User: My target is a MarR-family DNA-binding transcriptional regulator from Marinobacterium.

Target sequence: MAKTDTNDKLYGERLDPYGPKRLHDLVSYRIRLLQIAAFKSFEGVTTGYGSIPRYYGLLELLSNNPGVTHNRLAEAVYLDKSSLVSILDMLQKEGVIKREPSDTDRRVKNLFITPKGAELLNDLNRHVTEHESMLMAGFSDEERSTLVNMLDKIDNNIRNSWEEQK

Starting 80-residue minibinder: SDEEEDEEIIEELKNQLEKGFEYLVETGATAEKIKKSLKNALKNFQYDKTLEGKMTPDLKEKAEKKFDEALEEYMKRFNQ

Folding the sequences together gives this model.
């Protein structure tokens, strides 16, 4: 049986979100849907962690970048300041991070992951590894590397367009 | 004075590295993770926009020298 039967099995009972011609090859639309689906899938296997798994990437960045400022962090993950402040407030209330003012410049807040946060991050890493294996099932190492490189090109194109508008 | 401002910047770096080291030890980081993460902290400090225009080549060299001295001391404390 051909590819058509496989595709019908995957989409036969639900609306095909890629059926419209204008959407089929629209990469930005596929990225948006996959971001939503992958995140929902990850939440489904991390239900015992509350809302913390949503911020796995921020925690990993903090773990490897002790003392980073919120401005530098917001720039790195494309968040506006108010959105990041809200996230950091929640993470601090959960005891996962700590914000400390500089001794010499009180306007600067330095960010750190706490021991509790590091413990949660370590537990989450096992779930991340399993979830990534599911997402990448059927991929060769070369295919995975190529995909990452292609995503990097899109990321660079976006950042370059922002520099050119200056 | 420029020397007084430079000393304040270097003292801030020292304070951030010390706090970073303390938090890394508390989280159970390995020696290799401590070294890598503190190098990231130095880089993040040197490129932070609050220091734009102030991180001259001379001050960058002083910061790197202070970092090397601090890291050596931290690794001695870690290995005890």

Where does the binder sit?

Advisor: Its first two helices cover target residues S63 to E75, the strands and loop from K98 to I113, and the helix around P115 and A118. All structures and binding effects here come from computation, with none measured in a laboratory. Each design is compared with the parent sequence, the best so far, and swaps always refer to the binder.

User: What do E12N, L24V and S37E do?

Advisor: E12 hydrogen-bonds to target S102 and T104, L24 rests on P66, and S37 lies against N64 and P66. Predicted affinity falls sharply. No reliable binding pose emerges, so the new contacts are unknown. Shrinking one side chain beside P66 while enlarging and charging another may spoil the fit.

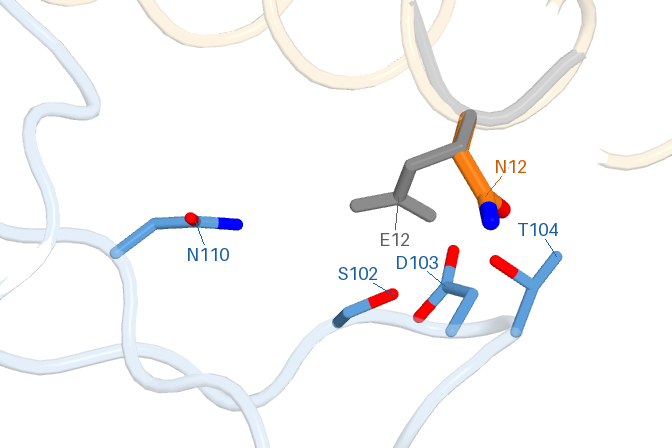
E12N overlaid on the earlier pose near target S102 and T104, with the old side chain gray, the new orange and target residues blue. Here and below, any dashes link polar atoms that lie close in one sampled model; the text goes by what most predictions agree on, which may be fewer bonds.

User: What about Y23N?

Advisor: Y23, in helix 1, lies across target K98, E100 and F112 and hydrogen-bonds to E100. Predicted affinity rises, making this the parent sequence. N23 still touches F112 and hydrogen-bonds to the I113 backbone. Binder E26 gains a salt bridge to K98, and T27 reaches target I113 and P115, although binder E12 and K19 lose polar contacts. The smaller amide probably lets this end of the helix settle closer.

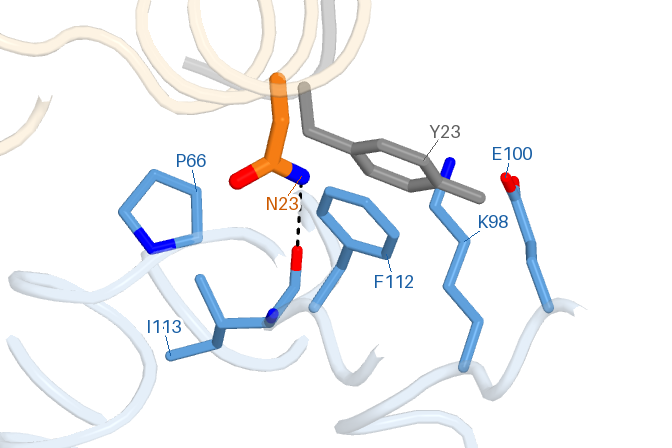
Y23N beside target K98, E100, F112 and I113.

User: And E52A?

Advisor: E52, in helix 2, has no lasting target contact. Predicted affinity is essentially unchanged, and the swap is not kept. Alanine makes no steady contact either, which probably explains the tolerance.

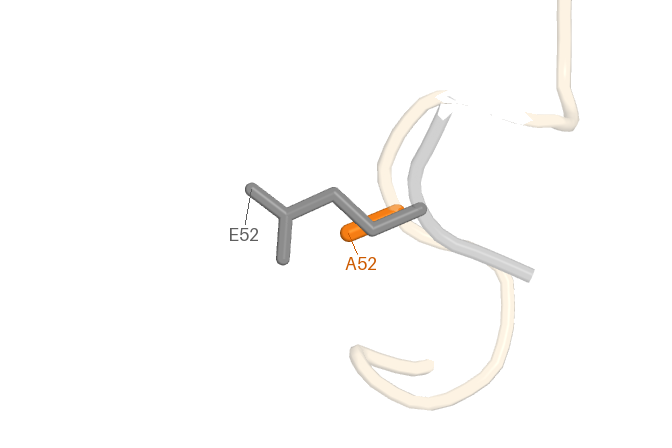
E52A, with no target residue close enough to draw.

User: How about N23F, N44D and D48L?

Advisor: N23 holds target F112 and I113, N44 hydrogen-bonds to N65 and R72, and D48 has no steady partner in this parent sequence. The swaps are predicted to weaken binding greatly. The binder cannot be placed with confidence. Losing the hydrogen-bond donors of both asparagines is one possible cause.

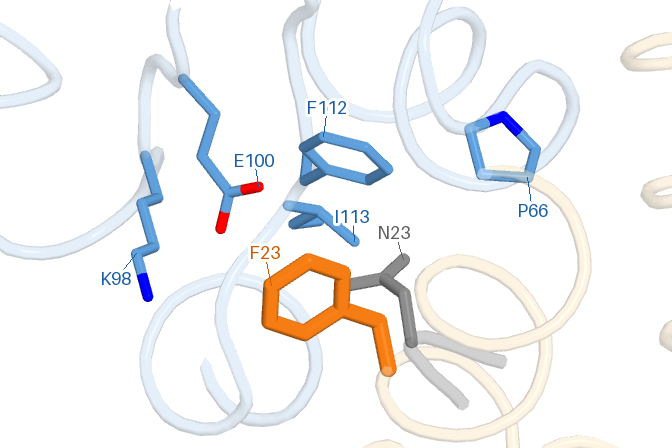
N23F with target K98, F112 and I113.

User: What happens with N23Q and K33E?

Advisor: N23 bonds to the target's I113 backbone, while K33, in helix 2, leans on and hydrogen-bonds to S63. This is a much poorer predicted binder. Q23 keeps the backbone bond but leaves F112, E33 loses S63, and binder E26 loses its salt bridge. The longer amide, the charge reversal or both could be responsible.

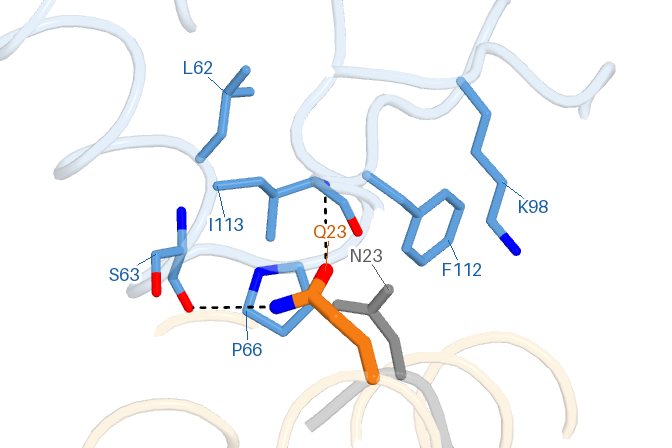
N23Q near target K98, F112 and I113.

User: And N23D with T27S?

Advisor: N23 meets target F112 and I113, and T27, a turn along, nestles against I113, P115 and A118. Predicted affinity decreases steeply. D23 forms a salt bridge with K98 while binder E26 loses its own, and S27 only grazes the target. Aspartate cannot donate the backbone hydrogen bond and serine lacks threonine's methyl group, so both may loosen this patch.

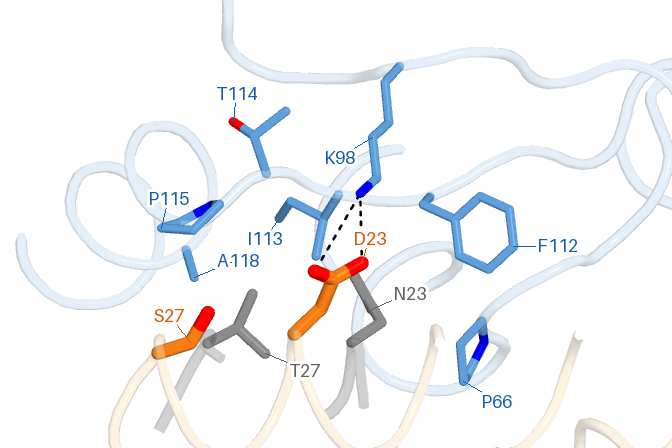
T27S and N23D beside target K98, I113, P115 and A118.

User: What about N23L and T27M?

Advisor: These replace the same contacts, N23 with target F112 and I113, and T27 with I113, P115 and A118. Predicted affinity falls a long way. L23 touches F112 without the hydrogen bond, M27 keeps I113 and A118 but misses P115, and binder L24 leaves P66. Added hydrophobic bulk apparently cannot replace the compact polar pair.

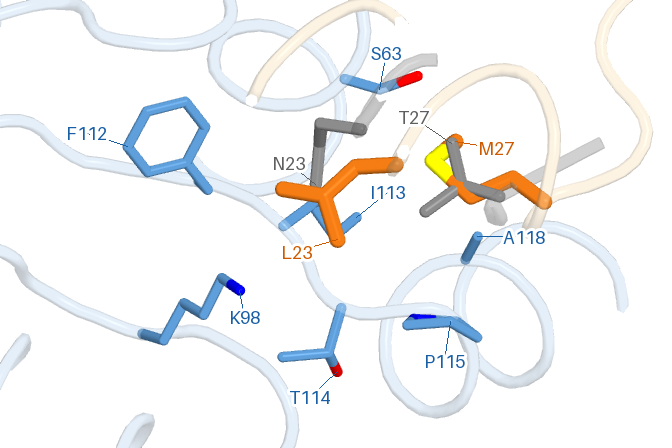
T27M and N23L beside target F112, I113, P115 and A118.

User: What does E11K do?

Advisor: E11, in helix 1, has no stable target partner. Predicted affinity holds about level, so the parent sequence stays. K11 finds no partner either, suggesting that its charge matters little. Binder E12 picks up target S102 and binder S37 touches P66, without evident benefit.

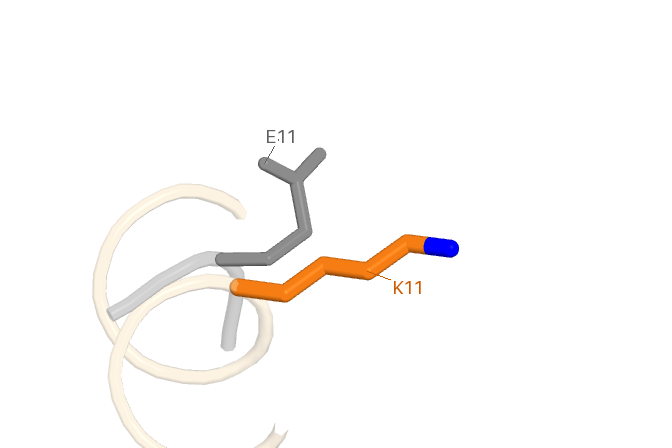
E11K, with no target residue in drawing range.

User: How do E26A and N40S fare?

Advisor: E26 pairs with target K98 and touches P115, while N40 hydrogen-bonds to the N64 backbone and rests against N65. Predicted affinity decreases. Both replacements merely brush the target, probably because they are too short, and their effects cannot be separated.

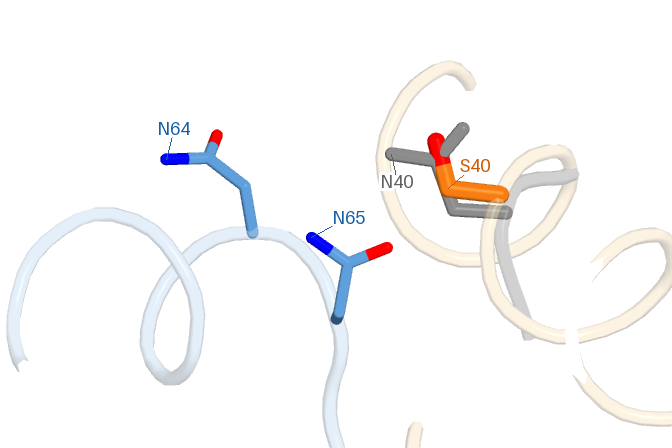
N40S next to target N64 and N65.

User: What about D58K, E61K and Y74L?

Advisor: All three lie in helix 3, without steady target contacts. Together they are predicted to strengthen binding, and this design becomes the parent sequence. The new residues also stay off the interface, but binder E12 bonds to target T104, and binder Y47 meets R72 and hydrogen-bonds to E75. An indirect effect through charge or helix packing is possible, though the contacts do not reveal the cause.

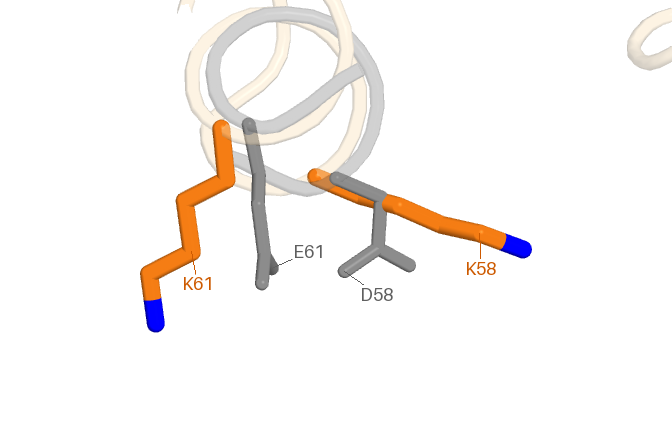
D58K and E61K, with no target residue near enough to show.

User: And Q16H with L51K?

Advisor: Q16, in helix 1, skims target G67 and N110, while L51, in helix 2, has no regular partner. Predicted affinity increases, and both swaps join the parent sequence. H16 sits against G67, and K51 makes no steady contact. A flat ring may suit the backbone that glycine leaves exposed, but neither swap is tested alone.

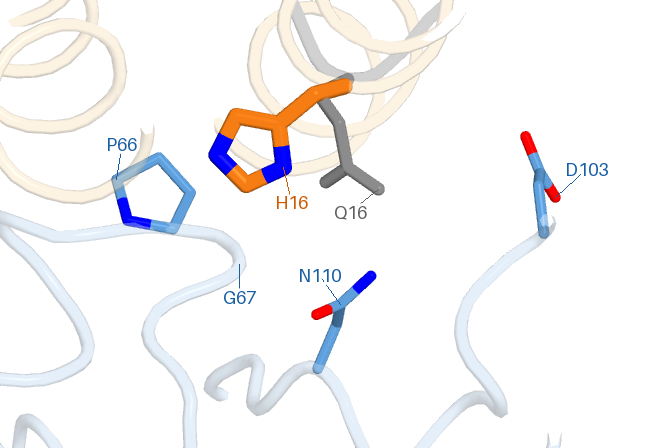
Q16H near target P66, G67 and N110.

User: What do K33E, K43F and D48F do?

Advisor: Along helix 2, K33 hydrogen-bonds to target S63, K43 just reaches R72, and D48 now hydrogen-bonds to T69. The result is a far poorer predicted binder. F43 lies against R72 and F48 against V108, but the S63 and T69 bonds vanish. Both designs carrying K33E fare badly, which casts suspicion on it without isolating it.

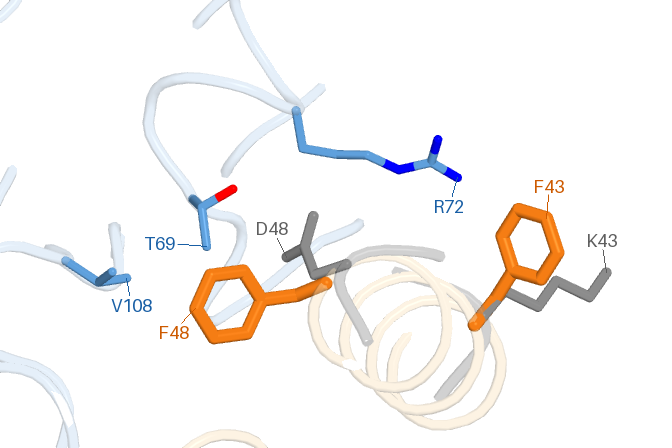
D48F and K43F with target T69, R72 and V108.

User: How about N23H, K43Y and Y47Q?

Advisor: N23 engages target F112 and I113, K43 grazes R72, and Y47 contacts R72 and E75. Predicted affinity falls. H23 touches K98 and F112 but bonds to E100 instead of I113, much like the original tyrosine. Y43 hardly engages R72, while Q47 keeps R72 and loses E75. The missing backbone bond may contribute.

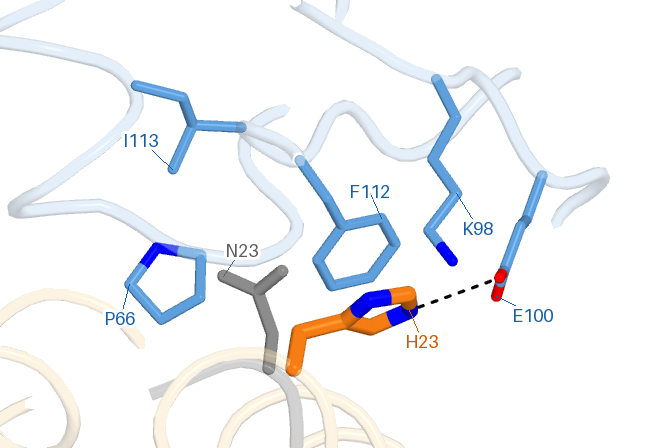
N23H among target K98, E100, F112 and I113.

User: And N23L, S37N and Y47F?

Advisor: N23 bonds to target I113, S37 fits against N64 and P66, and Y47 bonds to E75 beside R72. The combination is predicted to weaken binding severely. L23 touches K98 and F112, N37 adds a bond to the S63 backbone, and F47 keeps R72. The I113 and E75 bonds disappear, and binder L24, E26 and T27 lose contacts, suggesting that helix 1 sits less snugly.

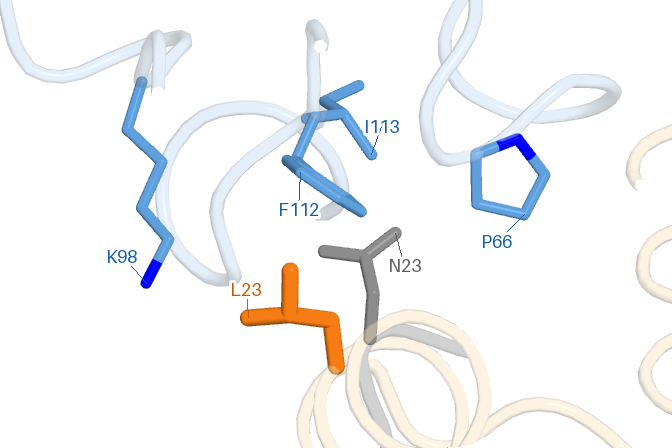
N23L near target K98, F112 and I113.

User: What does Y47F do alone?

Advisor: Y47 rests on target R72 and hydrogen-bonds to E75. Predicted affinity barely moves, and tyrosine stays. F47 lies against both residues, so the hydroxyl seems dispensable. That points to N23L, S37N or both as the previous design's problem.

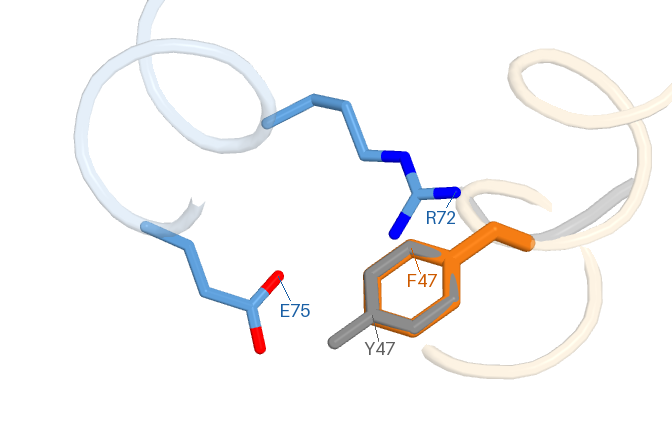
Y47F beside target R72 and E75.

User: Which design is best overall?

Advisor: The one carrying Q16H, Y23N, L51K, D58K, E61K and Y74L. It is a far better predicted binder than the start, with a confidently modelled interface.

Final sequence: SDEEEDEEIIEELKNHLEKGFENLVETGATAEKIKKSLKNALKNFQYDKTKEGKMTPKLKKKAEKKFDEALEELMKRFNQ

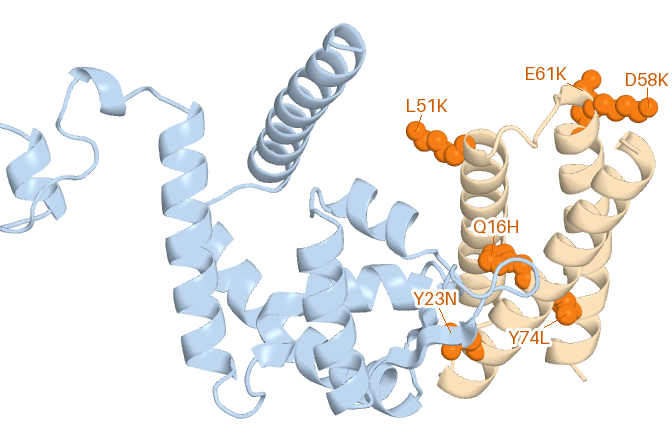
The final complex, with the target pale blue, the binder pale orange and side chains that differ from the start as orange spheres.

User: What does this target want from a binder?

Advisor: On helix 1, the predictions favor a small amide at position 23 that touches target F112 and hydrogen-bonds to the I113 backbone. Y23N is the only gain traced to a single swap. Nearby, they favor an acidic E26 for target K98, a compact T27 against I113, P115 and A118, and a hydrophobic L24 on P66. Binder H16 covers target G67, E12 bonds to T104, and K19 pairs with D103.

On helix 2, they favor hydrogen-bonding side chains: K33 for target S63, N40 for the N64 backbone, N44 for N65 and R72, and D48 for T69. A small S37 fits beside target P66, and either tyrosine or phenylalanine at 47 serves against R72.

They argue against replacing N23, reversing the charge at 33, or shortening the side chains at 26, 27 and 40, although these warnings rest on combined swaps. Positions 11 and 52 tolerate the swaps tried, while helix 3 can influence predicted affinity without steadily touching the target.